# Shaping a minibinder against a Flavobacteriaceae TonB C-terminal domain

A phenylalanine on one of the target's strands offered the starting binder an aromatic surface to lean on, with a tyrosine and a proline-rich loop nearby. The target was a TonB C-terminal domain-containing protein from Flavobacteriaceae, and the binder was a 78-residue miniprotein. All structures and binding changes here were computed, not observed in an experiment.

Target sequence: MNKILLLLFVTSVCFSQSDGVKMISDKIKSSEQTRFDSIAKSLNYKGGDQIKVTVLFTINDNGDIMDIMARSVHPEFEKEAIRVVSELPKMVPAEYNGKRISQKYTLPLVFEIETEKEKAKRLRKEKKQEESQKK

Starting binder: DEKIKEFLKAMEPVVRELLKEDGLPSDDFELEALPFENGGALVYVTIPNPEDGEMESVFLFFFENKDEFEKAYNEVVQ

Predicted structure:
């Protein structure tokens, strides 16, 4: 079963040739598992299930995000996706022929609920990071 | 902007590895960015769904502000 990563709040991201790739991947996958996994667990979804959330929104010619809509199998996923997009910073507007324009966007998100195997792998990585910090 | 384009190009091998690790199509993906006025960006990866061919966004990288984006840029583009 293929894993799919989703919406993340990443407050600190560190990239390097090899170490940055691993660190970013681990942080992104951990963030994917937060709010959406909690919602899915409360709705009796299982590890390995895939949830689609299609988010539509407009970025106007001033960079404001407006008209946020989401469609999913359950309103709780829709509400969470709308909340996340509504909290994004003000955007740089799209340009057409050198002029700022209002433009609609579709984000067809797919995420996969964390399995017990994936959870165990993530917790081992977190434990290693904690042990490194303690030294 | 030019740093974002450089960042996306440098991120291609990173994204390819993430897709391979997750068993997703790694040869047919799009990497796009929505820049923020504050110098951050939302960067996302879109792949075709193998069952119906519709495009799906499977990875998001959120850089809240300029400092966060530039940290990532300096790590990846170096």
């Amino acid at each position: 079963m293929n894993k799919i990563l989703l919406l993340l709040f990443v407050t600190s991201v560190c990239f390097s040739q090899s170490d940055g790739v691993k660190m970013i991947s681990d942080k992104i996958k951990s963030s994917e598992q937060t709010r959406f996994d909690s919602i899915a667990k409360s709705l009796n979804y299982k590890g390995g299930d895939q949830i689609k959330v299609t988010v539509l929104f407009t970025i106007n010619d001033n960079g404001d995000i407006m008209d946020i809509m989401a469609r999913s199998v359950h309103p709780e996923f829709e509400k969470e996706a709308i909340r996340v997009v509504s909290e994004l910073p003000k955007m740089v507007p799209a340009e057409y022929n050198g002029k700022r324009i209002s433009q609609k966007y579709t984000l067809p998100l797919v995420f996969e609920i964390e399995t017990e195997k994936e959870k165990a792998k993530r917790l081992r990585k977190e434990k290693k990071q904690e042990e490194s910090q303690k030294k | 902007d030019e740093k974002i384009k450089e960042f996306l190009k440098a991120m291609e091998p990173v994204v390819r590895e993430l897709l391979k690790e997750d068993g997703l199509p790694s040869d047919d993906f799009e990497l796009e960015a929505l820049p923020f006025e504050n110098g951050g960006a939302l960067v996302y990866v879109t792949i075709p769904n193998p069952e119906d061919g519709e495009m799906e966004s499977v990875f998001l990288f959120f850089f809240e502000n300029k400092d966060e984006f530039e940290k990532a840029y300096n790590e990846v583009v170096q």

In the starting model, the binder's first strand and the following loop made backbone hydrogen bonds with target Val92 and Lys90, while binder Leu34 rested against that phenylalanine, target Phe57. The binder's third strand paired with target Pro108 and Val110. Each variant was made from the best design so far and compared with it.

## 1. K71E

The K71E variant's predicted affinity for the target was maintained. Neither lysine nor glutamate made a steady target contact from this spot in the binder's second helix. The pose shifted and binder Phe61 left target Ile24, at no apparent cost. Lys71 stayed.

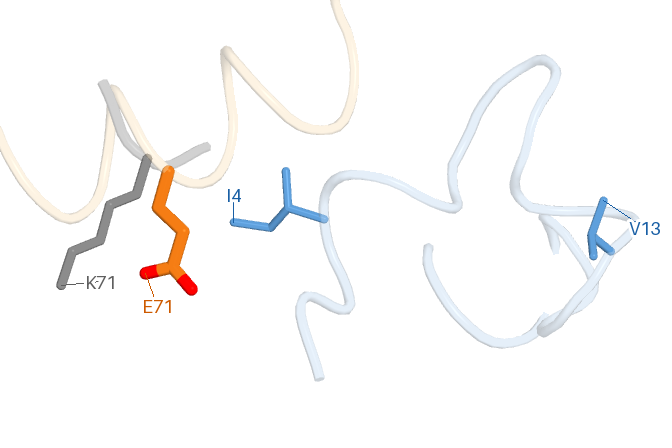
K71E with target Ile4 and Val13; in the close-ups, the old side chain is gray, the new one orange and target residues blue. Here and below, any dashes link polar atoms that lie close in one sampled model; some don't hold up in repeat predictions, and the text doesn't count them.

## 2. S57R

With S57R, binding was expected to decrease. Ser57, in the binder's third strand, had made backbone hydrogen bonds with target Pro108 and Val110 and touched Leu109. The arginine variant could not be placed reliably, so its contacts were unknown. A long, charged side chain may have been awkward beside this nonpolar stretch, and it was dropped.

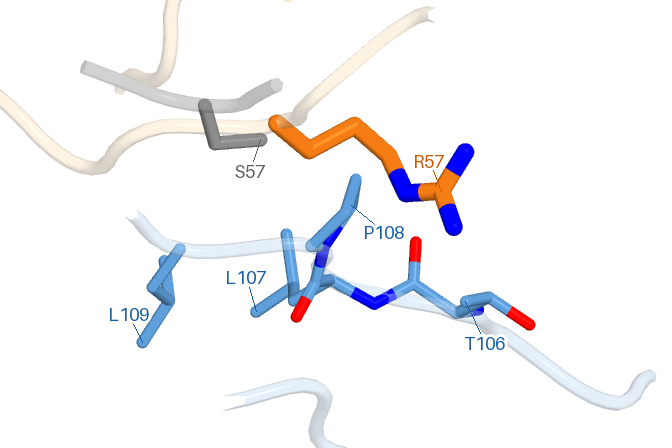
S57R laid onto the earlier design's pose, with target Thr106, Leu107, Pro108 and Leu109.

## 3. D22K/E37Q/E75A

Here's the deal with D22K/E37Q/E75A: it was predicted to bind better, and it became the best design so far. Binder positions 22 and 75, in the first and second helices, had lacked steady contacts. Now Lys22 formed salt bridges with target Glu112 and Glu118, and Ala75 sat against target Gly20.

In the binder's loop, Gln37 kept the glutamate's backbone bond and packing with target Lys90. It added hydrogen bonds to the backbones of target Asn62 and Met91, plus packing against Met91 and Val92. This variant alone could not divide the credit among its substitutions.

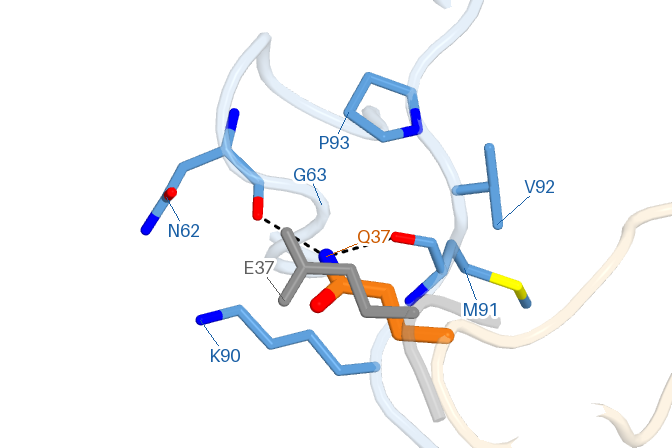
The E37Q substitution with target Asn62, Lys90, Met91 and Val92.

## 4. K71A

Modelled affinity held steady with K71A. Like the lysine before it, alanine in the binder's second helix had no lasting contact with the target. Binder Phe62 lost its touch on target Ile4 without evident penalty. Position 71 seemed indifferent to the side chains tried, and lysine was retained.

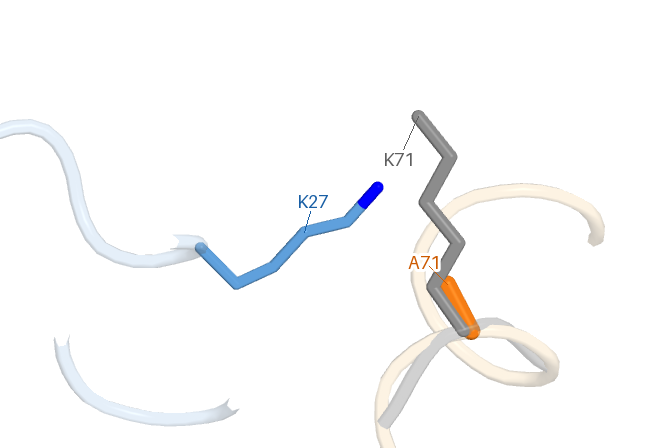
K71A with target Lys27.

## 5. Q37E

Once Q37E restored the original loop residue, binding was expected to decrease. Glutamate kept the backbone bond with target Lys90 but lost the hydrogen bonds to Asn62 and Met91 and the packing on Met91. The pose moved, and binder Phe62 left target Ile4.

Glutamine's amide can donate hydrogen bonds to backbone carbonyls, which a charged glutamate cannot, and that probably explained the difference. This reversal showed Gln37 contributing in its own right, so it stayed.

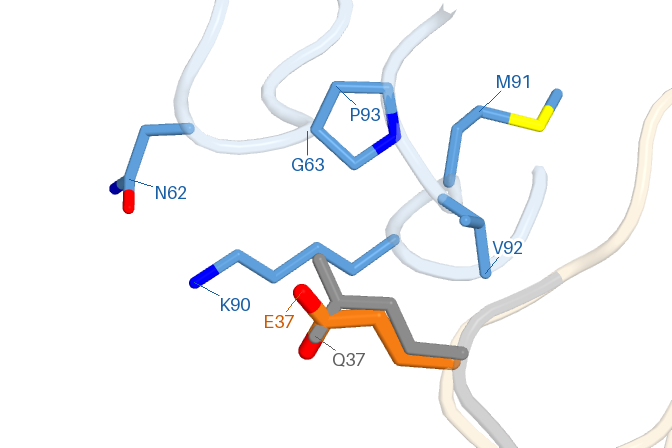
Q37E with target Asn62, Lys90, Met91 and Val92.

## 6. F62E

F62E came out as a weaker predicted binder and was discarded. Phe62, in the binder's third strand, had packed against target Ile4, Leu88 and Pro89. Glutamate gave those up, leaving a backbone hydrogen bond to target Lys27 in a shifted pose. A carboxylate was probably a poor replacement for a ring on such a greasy surface.

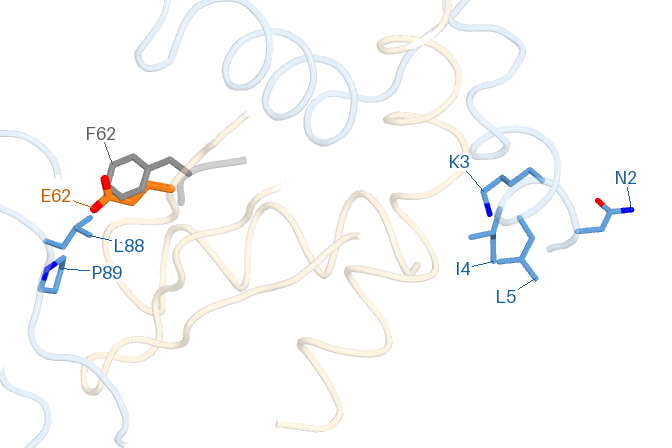
F62E with target Ile4, Leu88 and Pro89.

## 7. E56F

The E56F variant's computed affinity was essentially unchanged. Glu56, in the binder's third strand, had formed a salt bridge with target Lys52 and lain against Val110. Phenylalanine kept only the Val110 contact. Either the bridge was worth little or the ring made up for it. Glu56 remained.

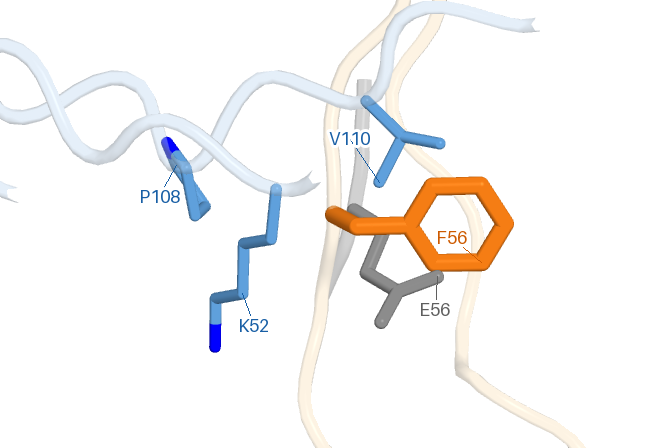
E56F with target Lys52, Pro108 and Val110.

## 8. E21A

With E21A, binding was expected to stay level. Glu21, in the binder's first helix, had touched target Val13 and Phe15, whereas alanine reached only Phe15. Binder Lys22 and Phe59 both picked up target Val10, perhaps offsetting the loss. The substitution was not kept.

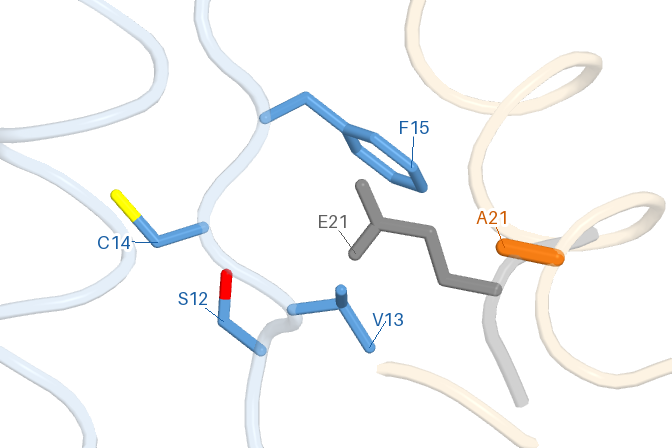
E21A with target Val13 and Phe15.

## 9. E17D

The story with E17D was that predicted binding stayed about the same. Glu17, in the binder's first helix, had only grazed target Phe15, and the shorter aspartate made no steady contact. Binder Val76 also left target Gly20. Neither contact seemed to matter much, and Glu17 stayed.

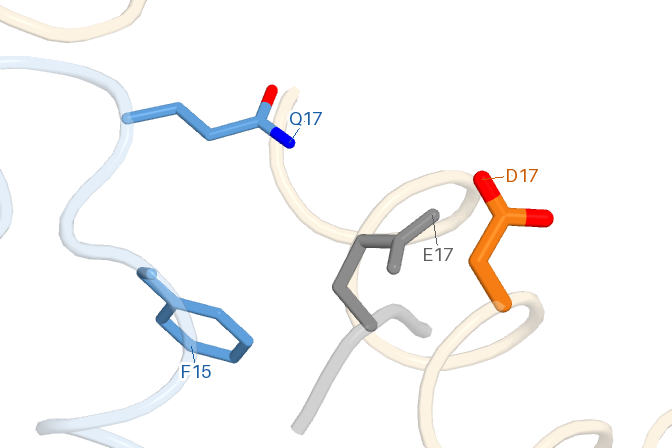
E17D with target Phe15 and Gln17.

## 10. L42G

Predicted affinity fell sharply with L42G, which was rejected. Leu42, in the binder's second strand, had merely brushed target Leu88, so losing that contact hardly explained the drop. However, the pose shifted: binder Leu34 left target Phe57, and binder Gln37 lost its bonds to the Asn62 and Met91 backbones.

New contacts with target Ala94 and Tyr105 did not compensate. Glycine is flexible and a poor strand former, so the leucine probably supported the sheet that positioned other interface residues.

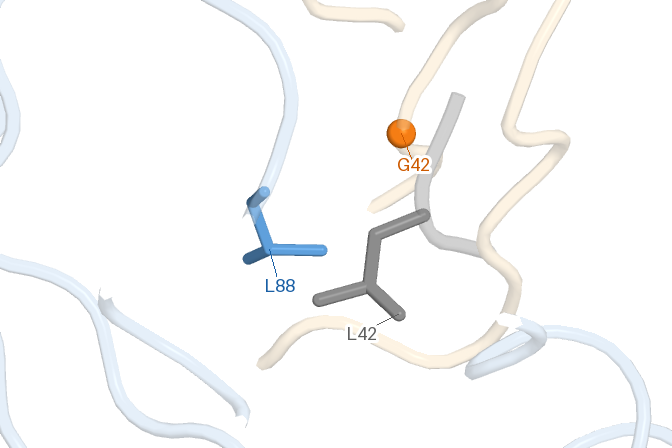
L42G with target Leu88.

## 11. E64Y

Once E64Y was introduced, binding was expected to increase, making this the best design so far. Glu64, in the loop after the binder's third strand, had touched target Asn2 and hydrogen-bonded to its backbone. Tyrosine instead hydrogen-bonded to target Glu32 and packed against Glu32 and Leu88. A ring with a polar tip plausibly suited that mixed surface.

The pose also shifted, bringing binder Val14, Phe36 and Phe59 onto target Ile24, Leu88 and Ile28, respectively. Binder Phe62 left target Ile4 and Pro89, and binder Val76 left Gly20, so the gain may have reflected the whole rearrangement.

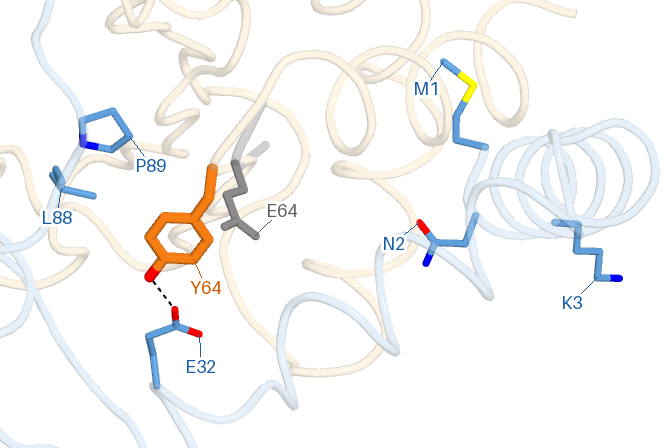
E64Y with target Asn2, Glu32 and Leu88.

## 12. V58R

V58R was modelled as binding worse and was set aside. Val58, in the binder's third strand, had barely reached target Val110. Arginine packed against it, but the pose moved. Binder Val14, Leu34 and Phe36 lost target Ile24, Phe57 and Leu88, respectively, while binder Phe59 gained Leu107 and Phe62 regained Pro89. The losses apparently outweighed the gains, and valine's preference for strands may have helped hold the earlier arrangement.

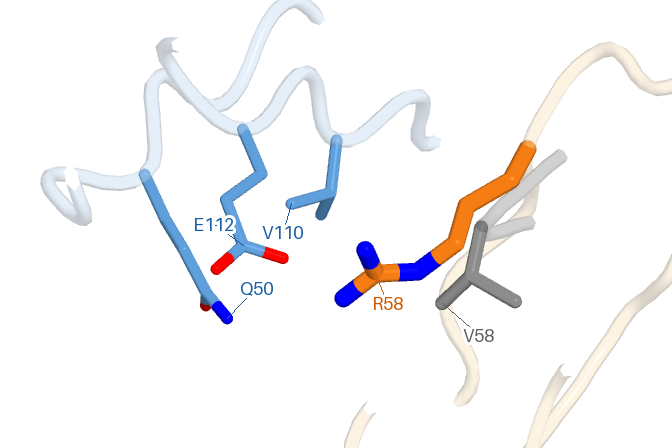
V58R with target Gln50, Val110 and Glu112.

## 13. S57V

The S57V variant's predicted affinity increased, and it became the best design so far. Valine preserved serine's backbone bonds with target Pro108 and Val110 and extended the packing from Leu109 to Leu107 and Pro108, although binder Phe36 left target Leu88. Taken with the arginine result, this suggested that the third-strand position suited a compact, nonpolar side chain that favors strands.

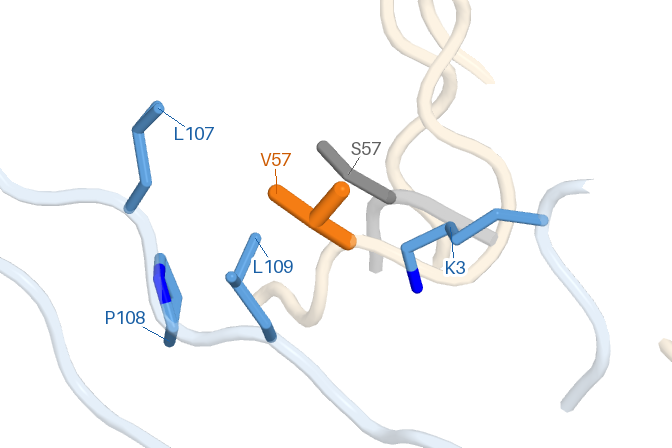
S57V with target Leu107, Pro108 and Leu109.

## 14. A72V

With A72V, binding was expected to remain level. Alanine in the binder's second helix had made no steady contact, while valine reached target Ile24. An extra hydrophobic contact evidently did not guarantee an improvement, and Ala72 was retained.

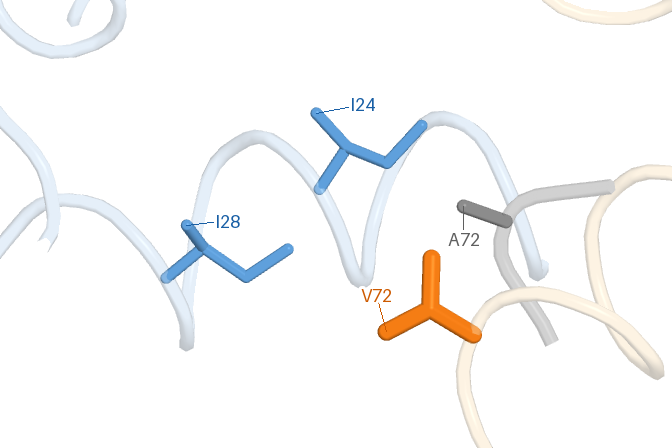
A72V with target Ile24 and Ile28.

## 15. L60G

Here's how L60G went: it was predicted to bind far worse and was dropped. Leu60, in the binder's third strand, had packed against target Leu109, whereas glycine only skimmed target Ile28. In the shifted pose, binder Leu34, Asn38 and Val57 lost target Phe57, Pro89 and Leu107, respectively, though binder Phe62 regained Pro89. Removing the leucine probably both emptied a hydrophobic contact and loosened the strand.

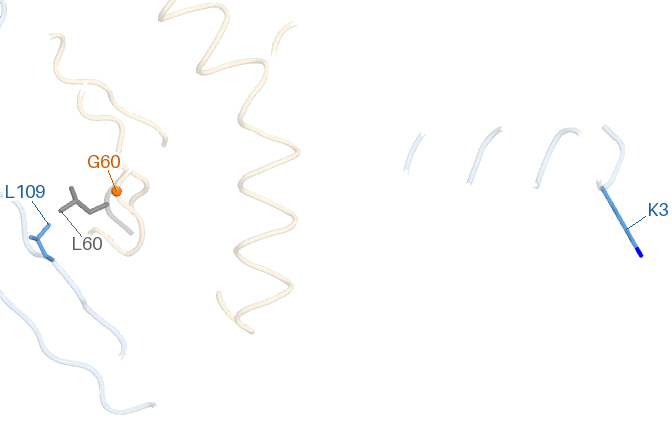
L60G with target Lys3 and Leu109.

## 16. P35F

Computed affinity was maintained with P35F. In the binder's first strand, proline and phenylalanine both made a backbone hydrogen bond with target Val92 and packed against it. Binder Phe36 also regained target Leu88. The backbone pairing likely mattered more here than the side chain, and Pro35 stayed.

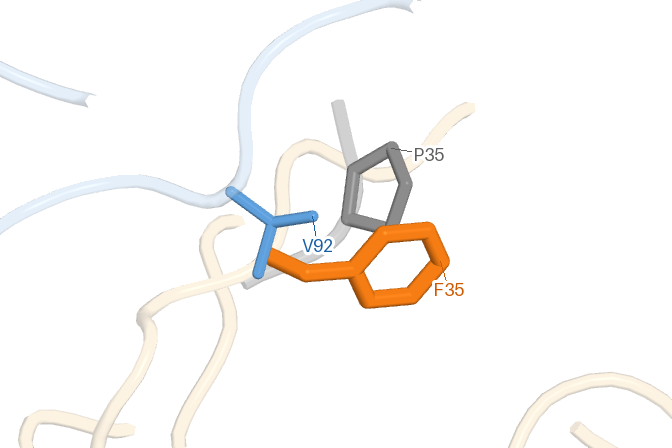
P35F with target Val92.

## 17. L34Y

Once L34Y was made, binding was expected to decrease. Leu34, in the binder's first strand, had packed against target Phe57 and Tyr105. Tyrosine kept Tyr105 but traded Phe57 for Met91. Binder Val57 also lost target Leu107, while binder Phe36 gained Leu88. The larger, more polar ring seemed to fit less well than leucine, which was retained.

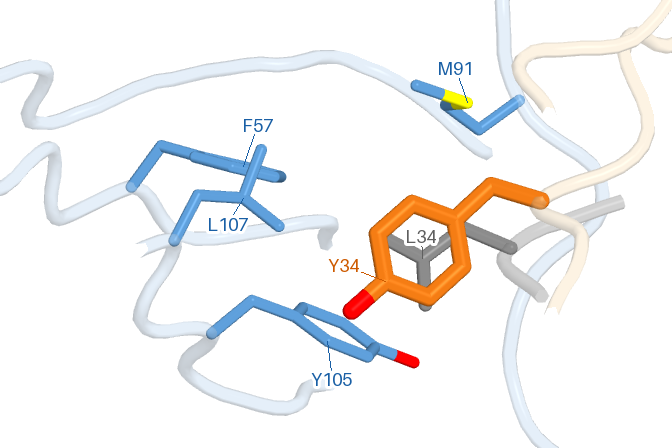
L34Y with target Phe57, Met91, Tyr105 and Leu107.

## 18. F61L

F61L turned out to bind better in the prediction and became the best design so far. Phe61, in the binder's third strand, had no steady target contact by this stage. Leucine packed against target Ile24, Lys27 and Ile28, and binder Leu18 gained target Val21 and Ile24. The smaller, branched side chain probably let this target helix settle closer.

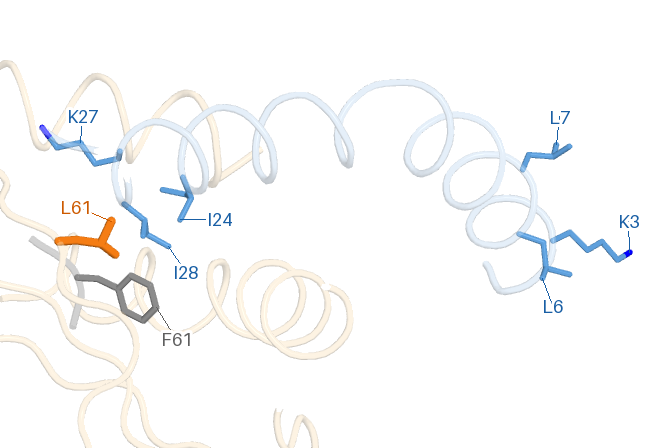
F61L with target Ile24, Lys27 and Ile28.

## 19. Q37K

The Q37K variant's predicted affinity was maintained, so Gln37 stayed. Lysine in this binder loop kept the backbone bond with target Lys90, the hydrogen bond to Asn62's backbone and the packing on Lys90, Met91 and Val92. It lost the hydrogen bond to Met91 and put a positive charge near Lys90, while binder Leu18 gained target Ser25. Lysine, like glutamine, can donate hydrogen bonds, which may explain why it was tolerated where glutamate was not.

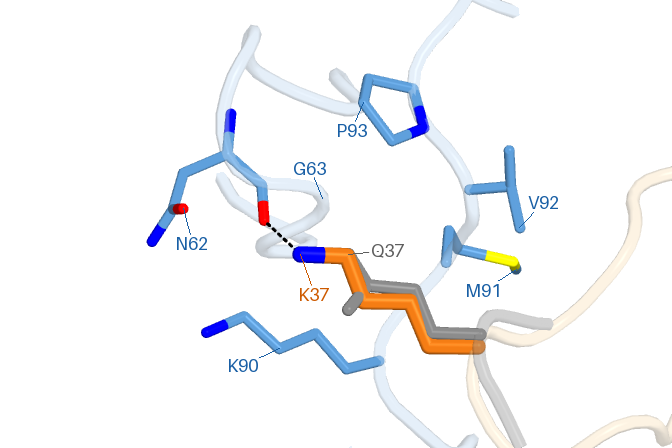
Q37K with target Asn62, Lys90, Met91 and Val92.

## What the predictions favor for this target

The best design overall came from variant 18 and carried D22K/E37Q/S57V/F61L/E64Y/E75A. It was predicted to bind far better than the starting design, with a confidently modelled interface.

Final binder: DEKIKEFLKAMEPVVRELLKEKGLPSDDFELEALPFQNGGALVYVTIPNPEDGEMEVVFLLFFYNKDEFEKAYNAVVQ

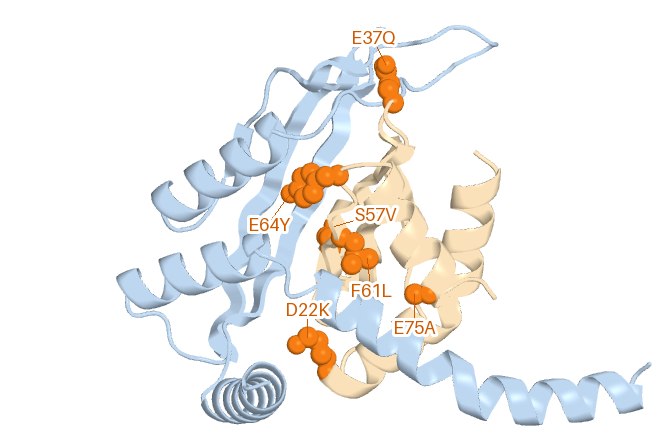
The whole final complex, with the target pale blue, the binder pale orange and side chains that differ from the start as orange spheres.

The predictions favored backbone pairing at two sites, each supported by suitable side chains. Along target Lys90 to Val92, binder positions 35 and 37 supplied the pairing, and position 37 did best with a hydrogen-bond donor such as glutamine or lysine. Along target Pro108 to Val110, the preference was for compact valine at binder position 57 and leucine at 60.

Nonpolar packing carried much of the rest. The models favored binder Leu34 against target Phe57 and Tyr105, Leu61 against the helix bearing Ile24 and Ile28, and Phe62 against Leu88. Binder Tyr64 combined packing on target Leu88 with a hydrogen bond to Glu32. Salt bridges were less persuasive: binder Glu56 was replaceable, and the bridges from binder Lys22 were absent from the final model.

The choices to avoid in the binder, by these predictions, were glycine at strand positions 42 and 60, arginine at 57 or 58, glutamate at 37 or 62, and tyrosine at 34. Leu42 deserved particular care, since it appeared to support the interface while hardly touching the target.